# Side-chain changes in a nanobody against a Corynebacterium VOC family protein

A largely helical surface that mixes glutamates and glutamines with alanines and aromatic rings poses a chemical problem: a binder must cover the nonpolar patches without stranding polar groups away from water. Here that surface belongs to a VOC family protein from Corynebacterium, and the binder is a 125-residue nanobody. All structures and binding changes described are computational predictions, not observations.

Target sequence: MPPTTRLNRGDLGFTANVDSPEEGEALYAQLAQDGGTAVMPFALAPWGDYFGVVEDKFGFRWNVTKQG

Starting nanobody sequence: QVQLQESGGGLVQAGGSLRLSCAASGRTEIILLMGWFRQAPGKEREFVAAIRRLLGRTKYVDSVKGRFTISRDNSKNTVYLEMNSLKPEDTAVYYCGAQVPGYGTGYGEEDFAYWGQGTQVTVSS

A model of the two together, with the target as the first chain:
Amino acid sequence: MPPTTRLNRGDLGFTANVDSPEEGEALYAQLAQDGGTAVMPFALAPWGDYFGVVEDKFGFRWNVTKQG
Amino acid sequence: QVQLQESGGGLVQAGGSLRLSCAASGRTEIILLMGWFRQAPGKEREFVAAIRRLLGRTKYVDSVKGRFTISRDNSKNTVYLEMNSLKPEDTAVYYCGAQVPGYGTGYGEEDFAYWGQGTQVTVSS
């Protein structure tokens, strides 16, 4: 499934829906490694999804999510 | 980009216990997996145990299952290896390693990008 993108001028953000927790972890770490900044650690959230926030090197925030 | 520092090695009698620590510093957010390898004299570095930094899932080599426990404290960027029921064949230099995106996805030495300097564990009979 393609990522769902929502842009907010103040936040400059995207949403990536992944098919497994491992894919989410890898995408999160890759964006951080490529000059990004961790905003919220990718982890199991209280609502049952895996969720994290990382800002890429261009300033776009990525919501990385795996729906439970 | 990542620095790893092991501690906790030493001399212990067979049947005894040790706890190794590995503190990560630098760009720790890029770490997918932290693990322990060991190298006995004249042998290749072999996988012992690993834990996924964010997901917390663990993997062990069969020879240590039930005796060793890997755990993490992400608030300290530190991974621990609790080694119980130690045997003389556990004697080795223990190395902490970190796996990052694009380097590898397995549990071989070649899959880990960053390494500590090692800590000696010696188990006397």
């Amino acid at each position: 499934m393609p990522p769902t993108t929502r842009l907010n001028r103040g936040d400059l953000g995207f949403t990536a829906n992944v098919d497994s927790p491992e894919e989410g972890e890898a995408l999160y770490a890759q964006l951080a490694q490529d000059g990004g900044t961790a905003v919220m650690p990718f982890a199991l959230a209280p609502w049952g999804d895996y969720f994290g926030v990382v800002e890429d090197k261009f300033g776009f925030r990525w919501n990385v999510t795996k729906q439970g | 980009q990542v620095q790893l520092q092991e501690s906790g090695g030493g001399l212990v009698q067979a049947g005894g216990s040790l706890r190794l620590s590995c503190a990560a510093s630098g760009r720790t957010e890029i770490i997918l997996l932290m693990g322990w390898f060991r190298q006995a004299p004249g042998k290749e570095r072999e996988f012992v145990a690993a834990i996924r930094r964010l997901l917390g899932r663990t993997k062990y080599v069969d020879s240590v299952k039930g005796r060793f426990t890997i755990s993490r404290d992400n608030s300290k960027n530190t991974v621990y290896l609790e080694m119980n029921s130690l045997k003389p064949e556990d004697t080795a230099v223990y190395y902490c390693g970190a796996q990052v995106p694009g380097y590898g996805t397995g549990y071989g030495e070649e899959d880990f990008a960053y390494w500590g300097q090692g800590t000696q564990v010696t188990v006397s009979s």

Numbering is sequential along each chain and follows no antibody scheme. Every change is made in the binder, on the running best.

## Round 1: Leu32Phe

Leu32Phe, in CDR1, counts as a predicted loss for binding. Neither the starting design nor this bulkier, aromatic variant can be placed reliably on the target, so contacts cannot explain the result.

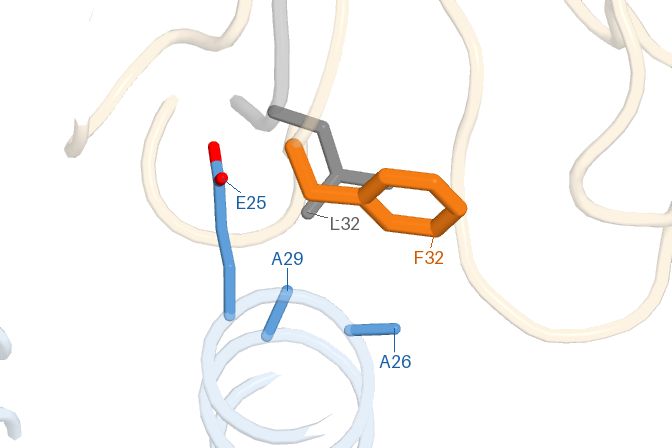
Leu32Phe near target Glu25, Ala26 and Ala29, with the old side chain gray, the new one orange and target residues blue. Dashes in these pictures mark polar contacts in a single prediction; only those that persist from model to model count as bonds in the text.

## Round 2: Leu54Tyr

Predicted binding strength for the Leu54Tyr variant is lower than for the running best. This CDR2 position gains a rigid ring and a hydroxyl, but the binding geometry stays uncertain and the cause is unresolved.

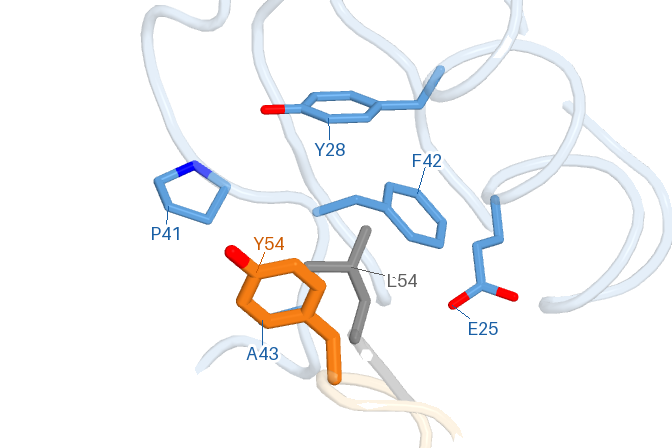
Leu54Tyr with target Glu25, Tyr28, Pro41, Phe42 and Ala43.

## Round 3: Leu55Phe

Leu55Phe, also in CDR2, seems to hurt modelled binding. Once more, an aromatic ring in place of leucine yields no dependable pose. The starting design remains the running best.

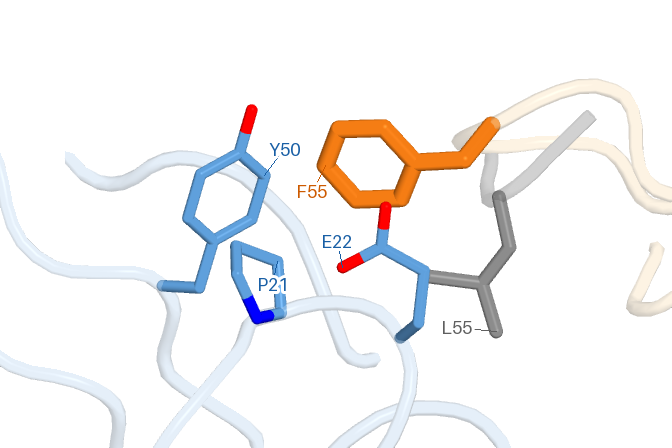
Leu55Phe with target Pro21, Glu22 and Tyr50, the old binder laid onto the new pose.

## Round 4: Pro101Leu

Pro101Leu within CDR3 strongly favors predicted binding. The nanobody now settles into a defined pose, with Leu101 lying against target Ala26 and Gln30. Leucine may reach the shallow surface over the small alanine, or removing proline may free the loop to adjust. The change is carried forward.

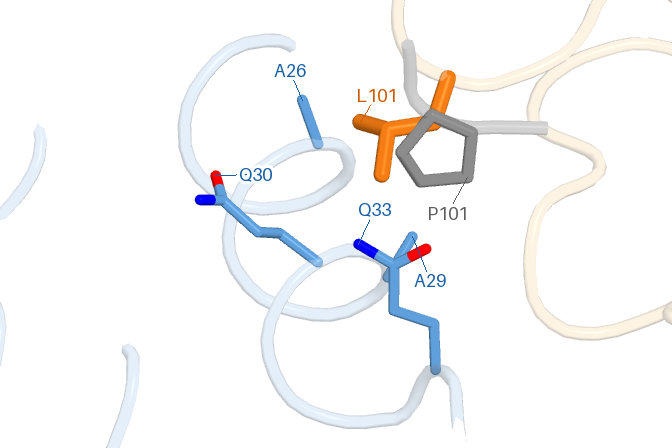
Pro101Leu with target Ala26, Ala29, Gln30 and Gln33.

## Round 5: Arg53Met

Relative to the running best, Arg53Met sharply reduces computed binding. Arg53 in CDR2 only grazes target Glu25, yet with methionine the defined pose is lost. So light a contact does not explain the drop, although the positive charge may matter near this acidic helix. Arginine stays.

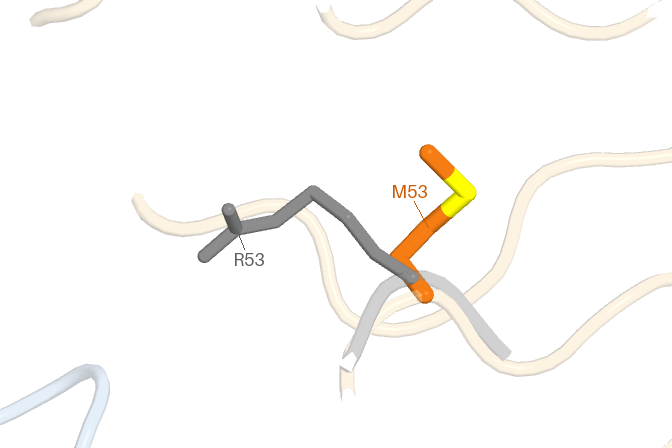
Arg53Met laid onto the earlier design's pose, with no target residue close enough to be drawn.

## Round 6: Leu54Met

The binder bearing Leu54Met outperforms the running best in predicted binding. Leu54 rests against target Glu25 and Tyr28; methionine keeps both contacts and also reaches Ala29 and Phe42. Its flexible, unbranched chain plausibly fits beside these rings better than leucine does, and perhaps better than the tyrosine tried on the starting design. This variant becomes the running best.

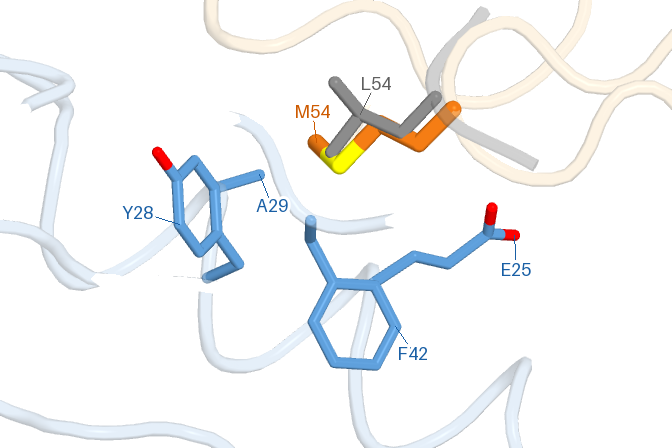
Leu54Met with target Glu25, Tyr28, Ala29 and Phe42.

## Round 7: Arg27Lys

Arg27Lys, in CDR1, rates as neutral for predicted binding. Lysine preserves the salt bridge to target Asp34 but drops the hydrogen bond to Gln33, suggesting that this bond adds little here. The change is not kept.

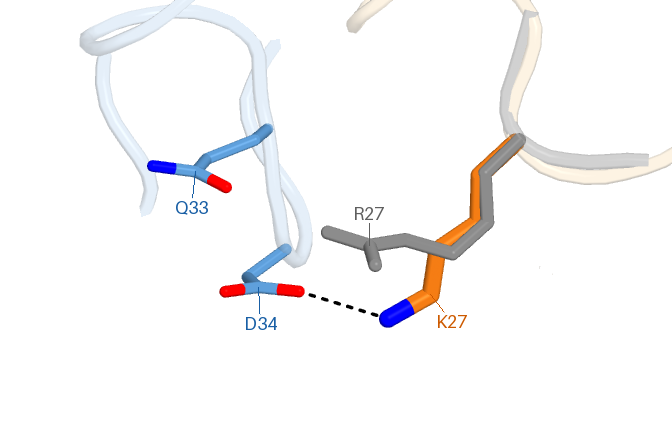
Arg27Lys with target Gln33 and Asp34.

## Round 8: Arg27Lys/Leu33Ile/Leu55Ile/Leu101Pro

Computed binding strength for Arg27Lys/Leu33Ile/Leu55Ile/Leu101Pro is higher than for the running best. Where Arg27 engages target Gln33 and Asp34, Lys27 hydrogen-bonds to the backbone of Ala32 and Gly36. Binder position 33 makes no lasting contact in either form. Ile55 retains target Pro21, Glu22, Glu25 and Tyr50 but gives up Phe42. The restored Pro101 keeps target Ala29 and Gln30 and trades Ala26 for Gln33, to which its backbone also forms a hydrogen bond.

Unchanged binder residues shift too. Glu29 moves from target Gln33 to Ala38, Ile30 gains target Ala32, Leu32 moves from target Ala26 to Ala29, and Arg52 loses its packing against target Glu25. The gain may reflect this broad resettling, and no single change can be credited. All four are carried forward.

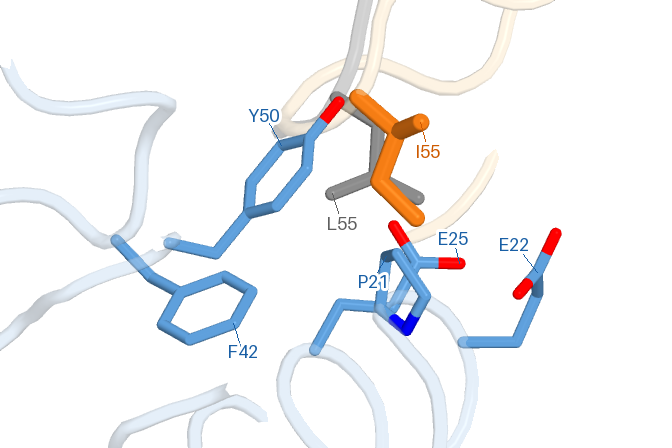
Leu55Ile with target Pro21, Glu22, Glu25, Phe42 and Tyr50.

## Round 9: Arg52Asn

Arg52Asn appears to hurt predicted binding severely. Arg52 in CDR2 lies against target Glu22 and forms a salt bridge with Glu25, whereas the variant has no reliable placement. Short, neutral asparagine probably cannot replace arginine's reach and its charged guanidinium group. Arg52 is retained.

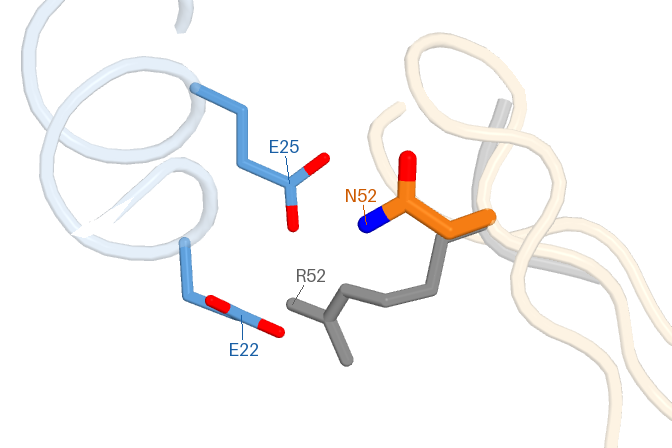
Arg52Asn laid onto the earlier design's pose, with target Glu22 and Glu25.

## Round 10: Lys27Arg/Ile55Leu/Arg57Thr/Val100Ile

Lys27Arg/Ile55Leu/Arg57Thr/Val100Ile, spanning all three CDRs, disfavors modelled binding. Arg27 keeps the hydrogen bonds to the target backbone, Leu55 regains target Phe42, and Ile100, like valine, only brushes target Gln33. Thr57 loses the salt bridge to target Glu22. That is the most visible loss, but the combination does not establish it as the cause. The set is discarded.

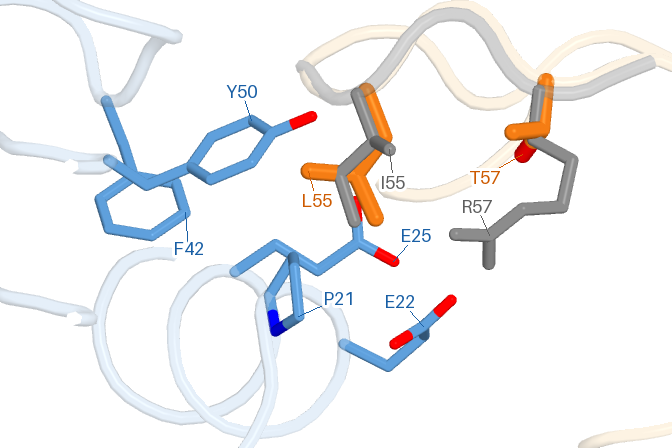
Ile55Leu and Arg57Thr with target Pro21, Glu22, Glu25, Phe42 and Tyr50.

## Round 11: Ile30Gly/Met54Ser/Val100Pro/Pro101Asn

The effect of Ile30Gly/Met54Ser/Val100Pro/Pro101Asn is to reduce predicted binding greatly. The pose becomes uncertain. Glycine removes the side chain covering target Ala32 and Gln33, serine offers little to target Tyr28 and Phe42, and moving the proline may reshape CDR3. Lost nonpolar packing is a likely cause, though the individual effects cannot be separated. None is kept.

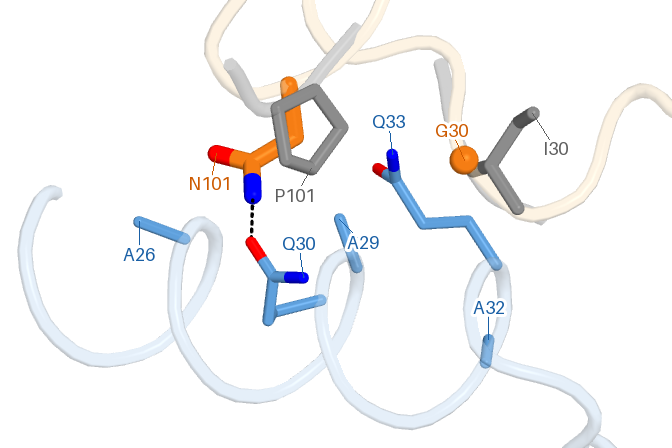
Pro101Asn and Ile30Gly with target Ala26, Ala29, Gln30, Ala32 and Gln33.

## Round 12: Arg52Lys

The binder bearing Arg52Lys falls far below the running best in computed binding. Lysine still touches target Glu22 and pairs with Glu25, so the contacts do not account for the loss. Together with the asparagine result, this suggests that charge alone is insufficient and that arginine's flat guanidinium, with its several hydrogen-bond donors, matters. Arg52 stays.

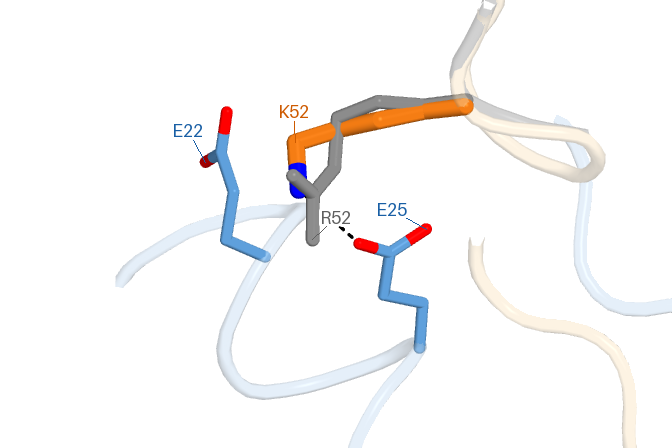
Arg52Lys with target Glu22 and Glu25.

## Round 13: Glu29Tyr/Ile30Thr/Leu32Phe/Arg52Ser

Glu29Tyr/Ile30Thr/Leu32Phe/Arg52Ser counts as a heavy loss for predicted binding and is dropped. In the running best, the three CDR1 residues cover target Glu25, Ala29, Ala32, Gln33 and Ala38; the variant has no settled pose. Removing Arg52 could be enough to explain this, so the round says little about the CDR1 changes themselves.

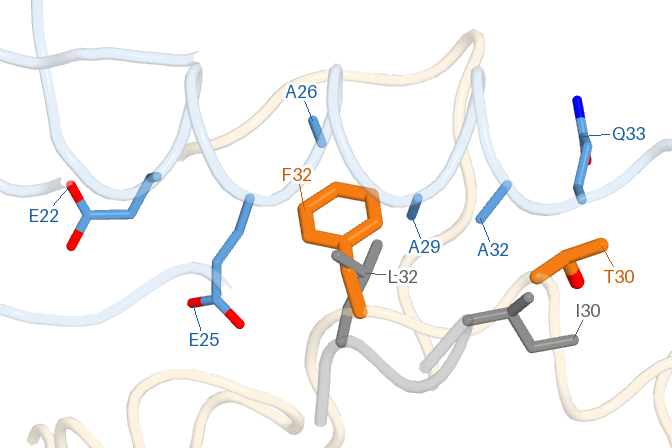
Leu32Phe and Ile30Thr with target Glu22, Glu25, Ala26, Ala29, Ala32 and Gln33.

## Round 14: Arg57Thr

Expected binding strength for Arg57Thr alone is about level with the running best, which is retained. This CDR2 position loses its salt bridge to target Glu22 and makes no steady contact in its place. The pair may be exposed to water, where salt bridges often contribute little. The decline in round 10 therefore probably involves the other changes or their combination.

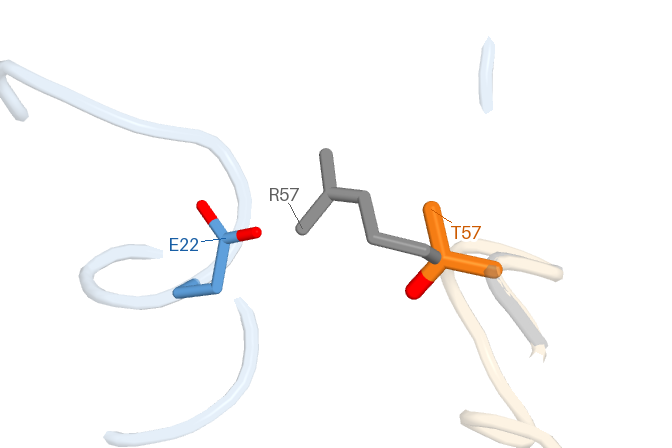
Arg57Thr with target Glu22.

## Round 15: Arg57Lys

Arg57Lys seems binding-neutral in the prediction. Lysine maintains the salt bridge to target Glu22, and the similar outcomes with and without that bridge imply a minor role for it. The running best is unchanged.

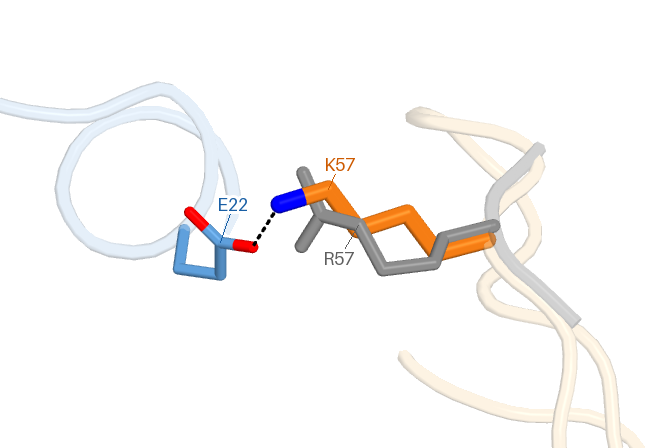
Arg57Lys with target Glu22.

## Round 16: Lys27Leu/Glu29Leu/Leu32Pro/Arg52Asn

Lys27Leu/Glu29Leu/Leu32Pro/Arg52Asn, within CDR1 and CDR2, strongly disfavors predicted binding, and no dependable pose remains. The Leu27 side chain cannot hydrogen-bond to the target backbone, and Pro32 may distort the loop over target Glu25 and Ala29. However, Arg52Asn is very damaging alone, so any added cost is unknown. The set is rejected.

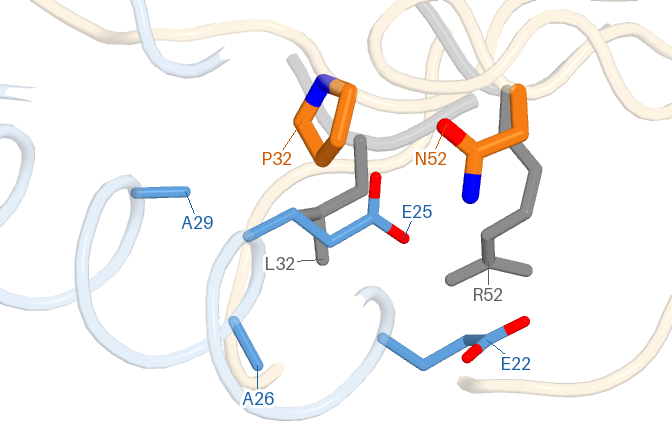
Leu32Pro and Arg52Asn laid onto the earlier design's pose, with target Glu22, Glu25, Ala26 and Ala29.

## Round 17: Arg57Ser

Relative to the running best, Arg57Ser does essentially nothing to modelled binding. Like threonine, serine gives up the salt bridge to target Glu22 and finds no lasting partner, which again points to a tolerant position. Arg57 stays.

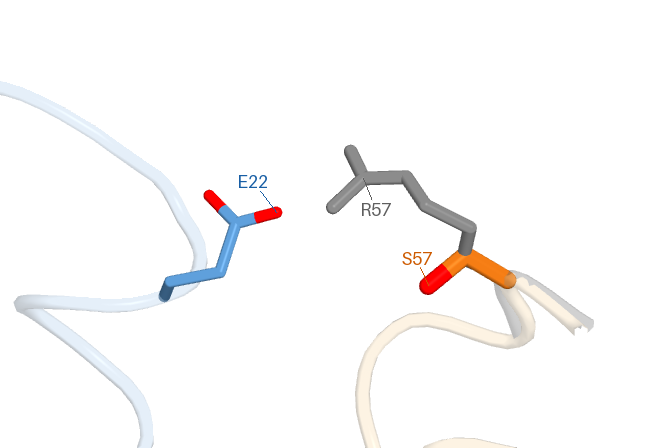
Arg57Ser with target Glu22.

## The final design: Arg27Lys/Leu33Ile/Leu54Met/Leu55Ile

The best design overall comes from round 8. It has a confidently modelled interface and far better predicted binding than the start. Position 101 ends as the original proline, so the early advantage of leucine there appears to depend on the surrounding sequence.

Final nanobody sequence: QVQLQESGGGLVQAGGSLRLSCAASGKTEIILIMGWFRQAPGKEREFVAAIRRMIGRTKYVDSVKGRFTISRDNSKNTVYLEMNSLKPEDTAVYYCGAQVPGYGTGYGEEDFAYWGQGTQVTVSS

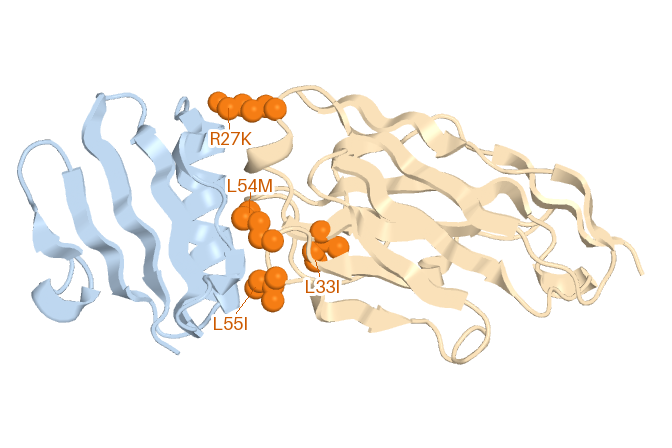
The final complex, with the target pale blue, the binder pale orange and side chains that differ from the start as orange spheres.

## What this target wants from a binder

The predictions favor arginine at binder position 52, set against target Glu22 and Glu25. Nearby, they favor a flexible methionine at 54 against target Tyr28 and Phe42, and an aliphatic residue at 55 against target Pro21 and Tyr50.

Further along the helix, binder Ile30, Leu32 and Pro101 supply nonpolar cover around target Ala29, Ala32 and Gln33. Binder Lys27 donates hydrogen bonds to the target backbone, and binder Glu29 rests on target Ala38. These roles are inferred mainly from the pose and from combined changes. Binder position 57 accepts arginine, lysine, threonine or serine.

The predictions argue against replacing Arg52, even with lysine, against exchanging Arg53 for methionine, and against stripping several nonpolar contacts at once. Aromatic rings at binder positions 32, 54 and 55 are also disfavored, although each is tested alone only in the starting design.